The binder covers a patch of helices and adjoining loops on a bacterial Schlafen AlbA-2 domain-containing protein, where nonpolar side chains lie among charged ones. All structures and outcomes here are computed predictions, untested by experiment.

The target sequence: MKFTESEIVELKSSTSELKEAIVSLSAMLNKHSKGAVYFGINDAGNVLGQQIGKSTLKDISKAISDCIEPKVYPDIQTKKIQGKDCIVVKVSGHDAVYSARGRYYLRIGEEDKKLSVDELRRLVEKKNNYAYSWGSELSDFSLSKVSVTTVKKFVEKGRKAGRIEYAYDSAR

The starting binder, a 71-residue minibinder: SAERERRLMRASTDALVEAIAIHQDPKASDAEFRRRLRRARELIERLPGNPRLRRTMSLSVEGVVRAYERR

In silico complex, binder last:
């Protein structure tokens, strides 16, 4: 099997490229709300593997937590691929805009573009419009069934929910 | 109205982006950053009862705060 980079997949020969991988993950989060990095596979798609020490996965987790805001909770696993030890890091996020070390990036093909102020404004607008459209659909649903204010009052007496719409779904 | 809601969304976006621009400027003052951040939070509070929109903006603002604290 030959691996190929894409808008949601980055390949890195080893965790020595962790800083670059974090930029790619933030860029994928901004464009797709998800992304993955494979460590141990070069950009030509050749599986090289890498050494994996006792602290390697913890160091990846800490670097992501220190560098990407708002916080993401990555899925970090070792995998044997073509008999070689690789690390797979997967992230998923929300409609927020994500930074890597205080800078904002957007995935374009296999590249990570650092956003200008104007480009960042447009990204935020796009995400807000998407969130607004989703919330408008939910509000229409709520009006067709029960008054949102009345339901919220009774729900708060019996259970904790900031707004029911994020409660009937995920905390997304 | 929908037009008022869109104006609030744009104003909230502008305030957030201005705070980010100030955060990225090494010569900008903490006071100016905090003022822009307070403005963004005020505008988010005025957004209509749309939990997804508020969550999106609130998460983005909290991300800016944490990024600023780490610089």
């Amino acid at each position: 099997m030959k691996f190929t980079e894409s808008e949601i997949v980055e390949l890195k020969s080893s965790t020595s490229e962790l800083k670059e991988a974090i930029v790619s993950l933030s860029a994928m989060l901004n464009k797709h709300s998800k992304g993955a990095v494979y460590f141990g596979i070069n950009d030509a798609g050749n599986v090289l593997g890498q050494q994996i020490g006792k602290s390697t996965l913890k160091d990846i987790s800490k670097a992501i937590s220190d560098c990407i805001e708002p916080k993401v909770y990555p899925d970090i696993q070792t995998k044997k691929i073509q008999g070689k030890d690789c690390i797979v890091v997967k992230v998923s996020g929300h409609d927020a805009v994500y930074s890597a070390r205080g800078r904002y990036y957007l995935r374009i093909g296999e590249e990570d573009k650092k956003l200008s102020v104007d480009e960042l404004r447009r990204l935020v607008e796009k995400k807000n419009n998407y969130a607004y459209s989703w919330g408008s659909e939910l509000s229409d649903f709520s009006l067709s069934k029960v008054s949102v204010t009345t339901v919220k009052k009774f729900v708060e007496k019996g259970r904790k929910a900031g707004r029911i719409e994020y409660a009937y779904d995920s905390a997304r | 109205s929908a037009e008022r809601e869109r104006r609030l969304m744009r104003a909230s976006t502008d305030a957030l982006v201005e705070a980010i621009a100030i955060h990225q400027d090494p010569k900008a003052s903490d006071a100016e950053f905090r003022r822009r951040l307070r403005r963004a939070r005020e505008l988010i509070e005025r957004l209509p009862g749309n939990p997804r929109l508020r969550r999106t903006m609130s998460l983005s603002v909290e991300g800016v705060v944490r990024a600023y604290e780490r610089r």

The binder meets this surface mainly through its first and third helices. Each variant carries swaps in the template, the best binder so far.

Only variants with better predicted binding become the template, so does one with valine in place of Ile20 and asparagine in place of Ser60 qualify? In the first helix, Ile20 rests on the target's Tyr104 and Leu120; in the third, Ser60 hydrogen-bonds to the backbone of its Val97. It qualifies: predicted binding goes up, and both swaps carry forward. Those contacts persist, while Asn60 and nearby Leu59 now reach the target's Ala96. A closer fit there may help, though neither swap is tested alone.

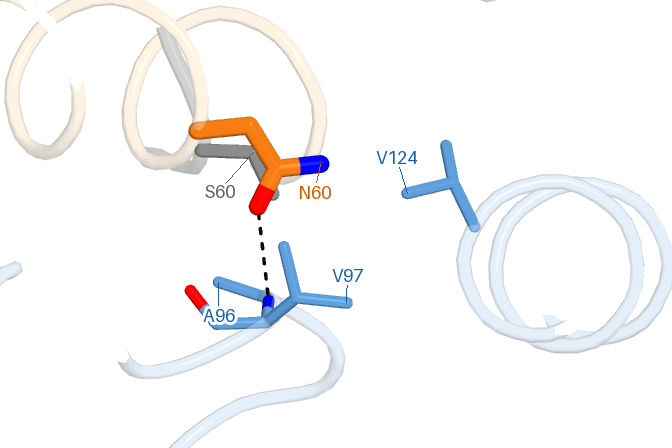
Asparagine (new, orange) in place of Ser60 (old, gray), with the target's Ala96, Val97 and Val124 in blue. These views use one predicted model apiece and draw its polar contacts as dashes; only those that persist from model to model count as bonds in the text.

Do serine in place of Gln24 and methionine in place of Leu53 make a better binder? Gln24 touches the target's Arg103, and Leu53, in the third helix, nestles against its Asn128, Ala131 and Tyr132. No, the predicted binder is far poorer. Ser24 finds no lasting partner and Met53 only grazes Asn128, so lost packing at either site could be responsible.

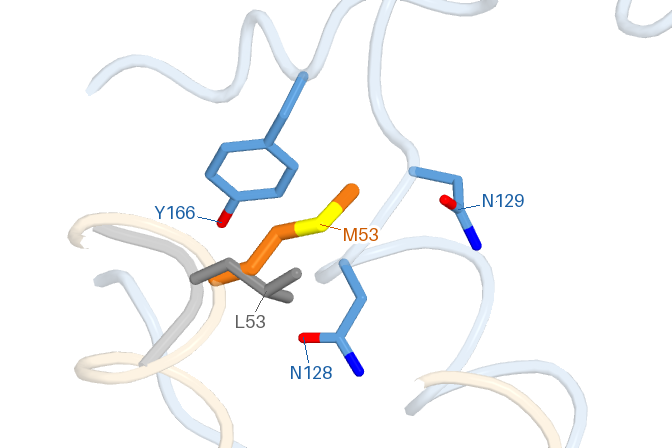
Methionine in place of Leu53 near the target's Asn128 and Asn129, with the old binder overlaid on the new pose.

Do glutamine in place of Arg10, tyrosine in place of Leu53 and phenylalanine in place of Met57 reduce the hold? Arg10 skims the target's Glu125, while Leu53 and Met57 both meet its Asn128. Yes, the predicted hold is greatly reduced. The binder shifts, Tyr53 loses the target's Ala131, and Phe57 scarcely reaches Asn128. Two rigid rings may fit poorly where aliphatic chains sat.

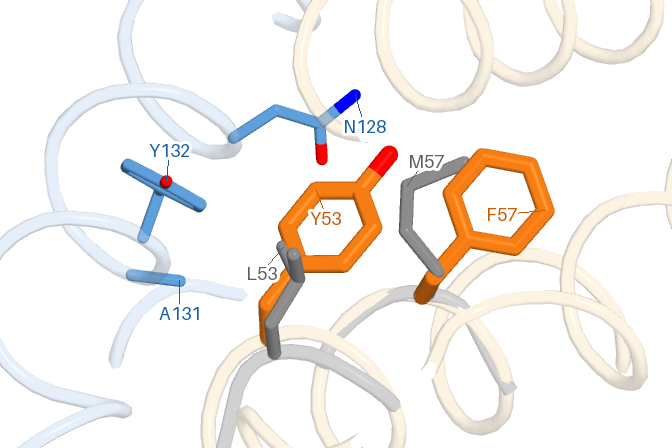
Tyrosine and phenylalanine in place of Leu53 and Met57 near the target's Asn128, Ala131 and Tyr132, with the old binder overlaid on the new pose.

Is the effect of methionine in place of Leu53 and tyrosine in place of Asn60 positive, negative or null? Leu53 sits against the target's Ala131 and its neighbours, and Asn60 meets its Ala96 and Val97. Strongly negative for predicted affinity. The binder has no reliable placement, so new contacts cannot be read. Tyrosine may be too bulky, but Met53 is also suspect.

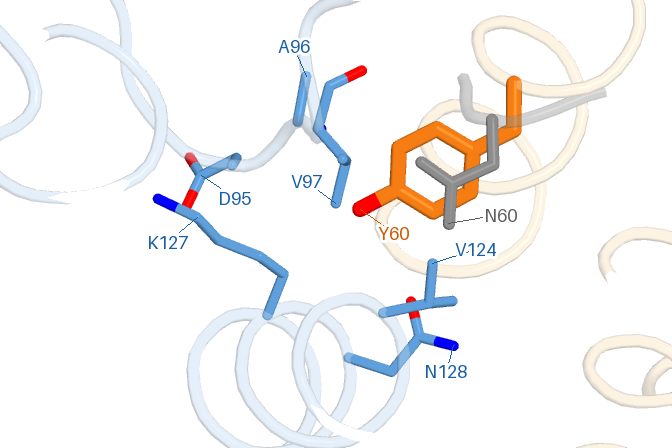
Tyrosine in place of Asn60, with target residues including Ala96, Val97 and Val124.

Does a variant with tyrosine in place of His23, glutamine in place of Arg54 and methionine in place of Thr56 qualify as an improvement? His23 touches the target's Gly102, Arg54 has no regular partner, and Thr56 meets the target's Asp95. It doesn't; predicted binding goes down. Met56 additionally reaches the target's Lys127, Asn128 and Ala131, but the binder's Leu59 loses the target's His94 and Ala96. The longer side chain may prop the third helix away from that loop.

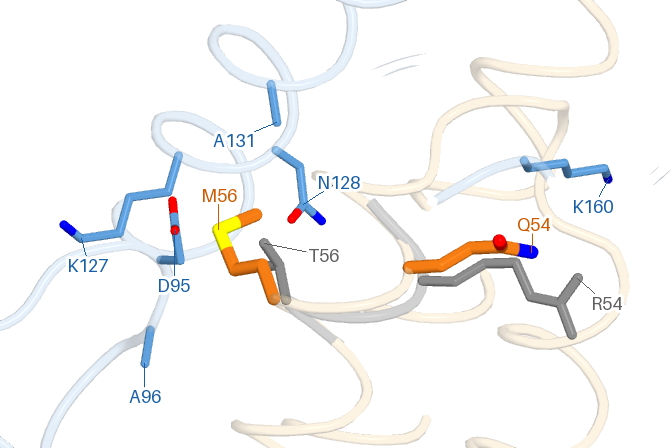
Methionine in place of Thr56 and glutamine in place of Arg54, with target residues including Asp95, Lys127 and Asn128.

Is the binder better with leucine in place of both Glu5 and His23, and methionine in place of Leu59? Glu5 hydrogen-bonds to the target's Tyr132, His23 meets its Gly102, and Leu59 covers its His94 and Ala96. No, it is predicted to be on par, and the template stays. Leu5 still touches Tyr132 without the hydrogen bond, Leu23 keeps Gly102, and Met59 adds the target's Pro70. Gains and losses may cancel.

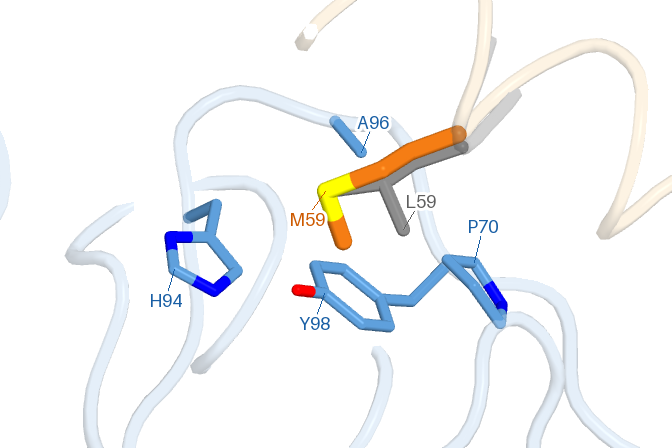
Methionine in place of Leu59, with the target's Pro70, His94, Ala96 and Tyr98.

Do tyrosine in place of His23 and isoleucine in place of Met57 weaken the hold? The old residues lie against the target's Gly102 and Asn128, respectively. No, the predicted hold is about the same. Both contacts survive, and Tyr23 adds a hydrogen bond to the Gly102 backbone with no evident benefit. Both positions seem to allow some variety.

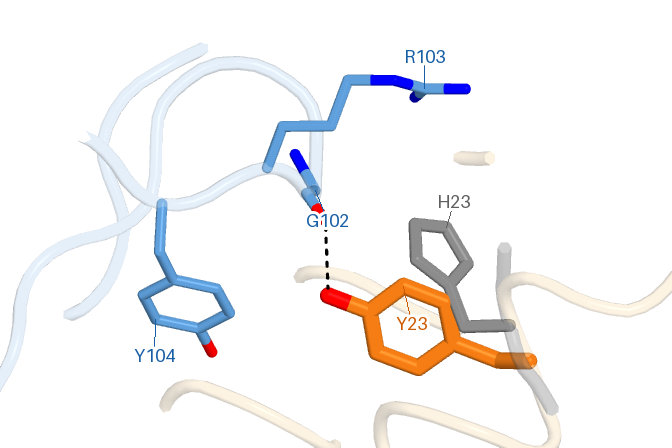
Tyrosine in place of His23, beside the target's Gly102, Arg103 and Tyr104.

What is the effect on affinity of isoleucine in place of Val20, aspartate in place of Asn50 and serine in place of Gly63? Val20 meets the target's Tyr104 and Leu120, Asn50 hydrogen-bonds from a loop to its Tyr132 backbone, and Gly63 brushes its Glu69 and Pro70. The predicted effect is negative. Ile20 keeps the same partners and Ser63 makes fuller contact, but Asp50 trades the hydrogen bond for a touch on the target's Gly135. Aspartate lacks asparagine's hydrogen-bond donor, which may contribute.

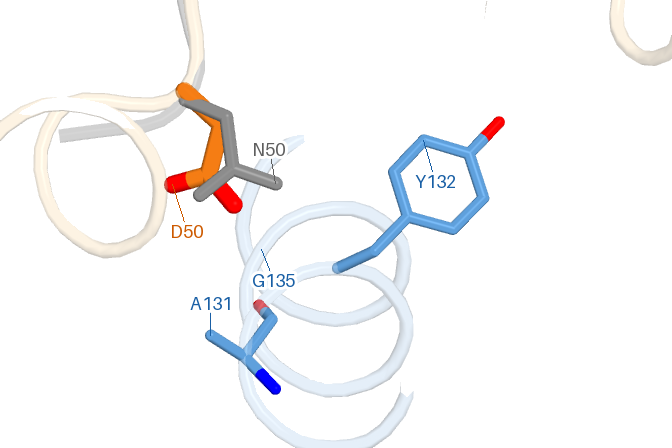
Aspartate in place of Asn50, near the target's Ala131, Tyr132 and Gly135.

Do aspartate in place of Val17, serine in place of Thr56 and asparagine in place of Arg70 earn a place in the template? Val17 lies against the target's Val117 and Arg121, Thr56 touches its Asp95, and Arg70 forms salt bridges with its Asp66 and Glu69. They don't; predicted binding falls steeply. No dependable bound arrangement emerges. Burying a charge beside Val117 and giving up the salt bridges are both plausible costs.

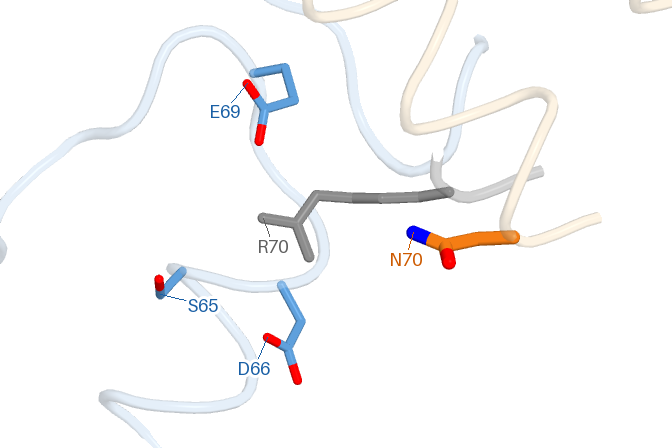
Asparagine in place of Arg70, with the target's Ser65, Asp66 and Glu69.

Does glutamine in place of both Asn50 and Val64 give a better binder? Asn50 bonds to the backbone of the target's Tyr132, and Val64, in the third helix, grazes its Tyr104. No, it gives a much poorer one in the prediction. Gln64 gains a hydrogen bond to Tyr104, but Gln50 merely touches Tyr132, and the binder's Leu16 loses the target's Val124. The longer amide at 50 may be misplaced for bonding, or Gln64 may disturb the helix packing.

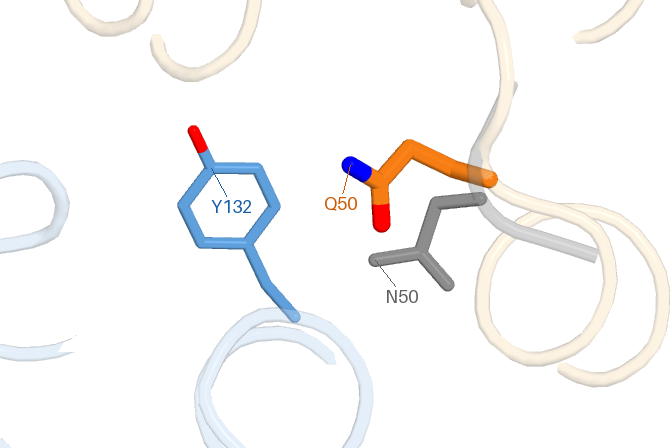
Glutamine in place of Asn50 beside the target's Tyr132, with the old binder overlaid on the new pose.

Do isoleucine in place of Ala21 and tryptophan in place of Pro51 loosen the hold? Ala21 only just reaches the target's Val117, and Pro51, at the start of the third helix, has no consistent partner. No, the predicted hold is essentially unaffected. Ile21 settles against Val117, while Trp51 stays off the target. Extra bulk at these apparently peripheral sites seems to buy little.

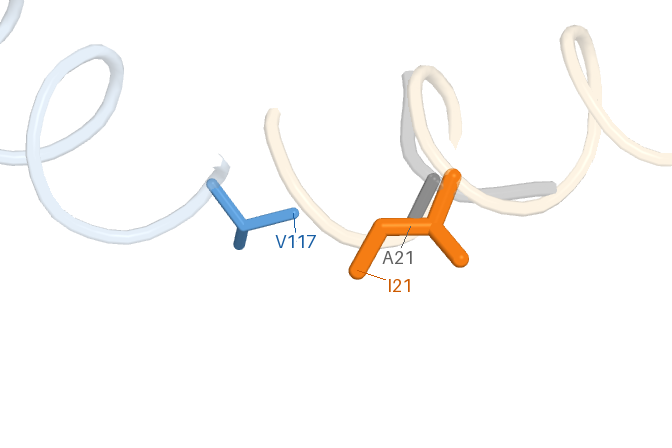
Isoleucine in place of Ala21, beside the target's Val117.

Are isoleucine in place of Arg6, lysine in place of Arg52 and aspartate in place of Asn60 positive, negative or null together? Arg6 skims the target's Asn129 and Tyr132; Arg52 pairs with its Asp95 and leans on its Ala131 and Trp134; Asn60 meets its Ala96 and Val97. Negative for predicted affinity. Ile6 makes no lasting contact, Lys52 keeps arginine's partners, and Asp60 retains the Val97 bond but leaves Ala96. The binder's Asn50 also loses its backbone bond, so the cost may be spread over several sites.

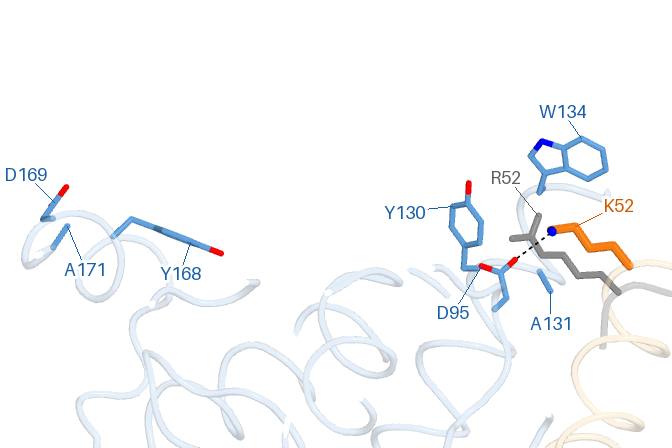
Lysine in place of Arg52, with target residues including Asp95, Ala131 and Trp134.

Does a variant with asparagine in place of Arg55 and tyrosine in place of Arg70 qualify? Arg55 brushes the target's His94, and Arg70 pairs with its acidic Asp66 and Glu69. It doesn't; predicted binding drops sharply. Asn55 leaves the target. Tyr70 bonds to the Asp66 backbone and touches the target's Arg101, but cannot form salt bridges. As with Asn70, the missing positive charge is a likely cost.

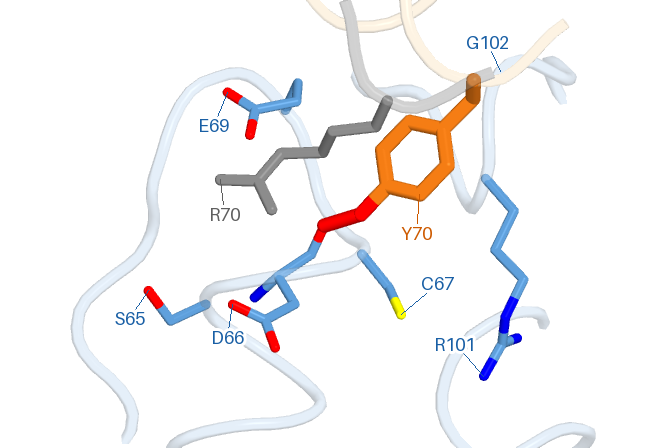
Tyrosine in place of Arg70, with target residues including Asp66, Glu69 and Arg101.

Do glutamate in place of Ala2, phenylalanine in place of Leu16 and alanine in place of Thr56 make a better binder? Ala2 grazes the target's Tyr132, Leu16 in the first helix touches its Val124, and Thr56 meets its Asp95. Yes, this is the better predicted binder, and all three swaps enter the template. Phe16 spans the target's Val97, Leu120 and Val124, Glu2 rests against Tyr132, and Ala56 keeps Asp95. The binder's Asn50 now bonds to the target's Ala131 backbone. The ring plausibly fills a hydrophobic hollow, though its contribution is not isolated.

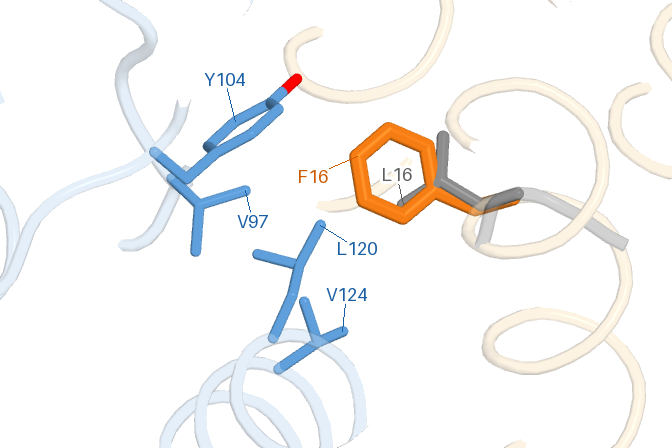
Phenylalanine in place of Leu16, among the target's Val97, Tyr104, Leu120 and Val124.

Do phenylalanine in place of His23 and valine in place of Ala67 reduce the hold? His23 lies against the target's Gly102, and Ala67, late in the third helix, skims its Glu69. No, the predicted hold is about level, and neither swap is kept. Val67 reaches both Glu69 and Gly102 as Phe23 draws back from Gly102, perhaps an even exchange.

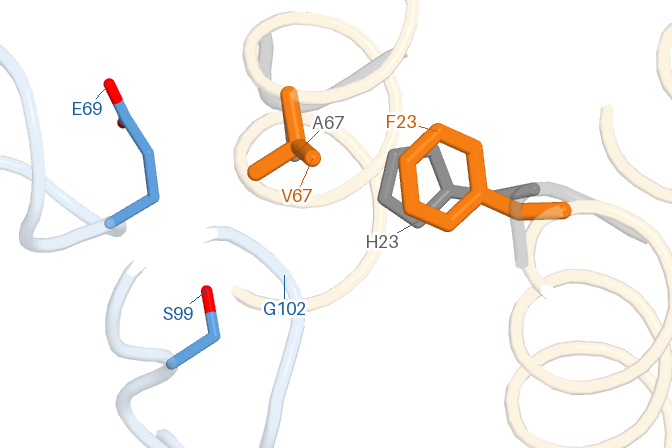
Valine in place of Ala67 and phenylalanine in place of His23, with the target's Glu69, Ser99 and Gly102.

The best design carries Glu2, Phe16, Val20, Ala56 and Asn60. It is predicted to bind far better than the start, with a confidently modelled interface.

Its sequence: SEERERRLMRASTDAFVEAVAIHQDPKASDAEFRRRLRRARELIERLPGNPRLRRAMSLNVEGVVRAYERR

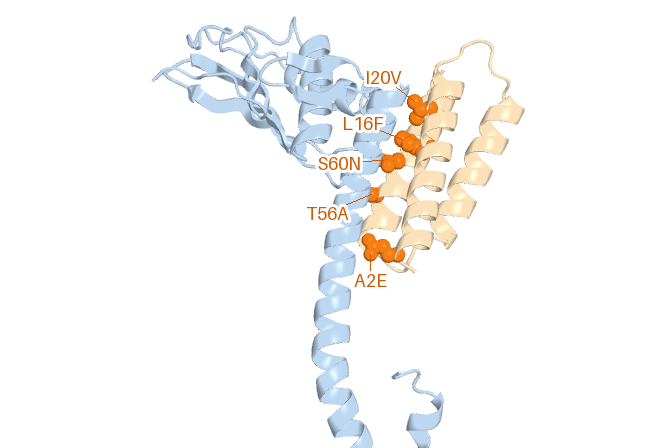
The final complex, with the target pale blue, the binder pale orange and side chains that differ from the start as orange spheres.

Because the swaps come in groups, preferences at single positions remain inferences. The predictions favor nonpolar side chains at binder positions 16, 17 and 20, here phenylalanine and two valines, over the target's Val97, Tyr104, Val117, Leu120 and Val124. They favor leucine at 53 by the target's Asn128 and a small residue such as alanine at 56, although serine there appears in a poor variant. Asparagines at 50 and 60 supply hydrogen bonds to the target's backbone, and arginines at 52 and 70 pair with its Asp95 and Glu69. Binder positions 21, 23 and 51 look permissive.

The predictions disfavor variants with methionine or tyrosine at 53, methionine at 56, aspartate at 17, a replacement for either asparagine, or no positive charge at 70. Added contacts appear to help only when the central packing and these polar anchors stay intact.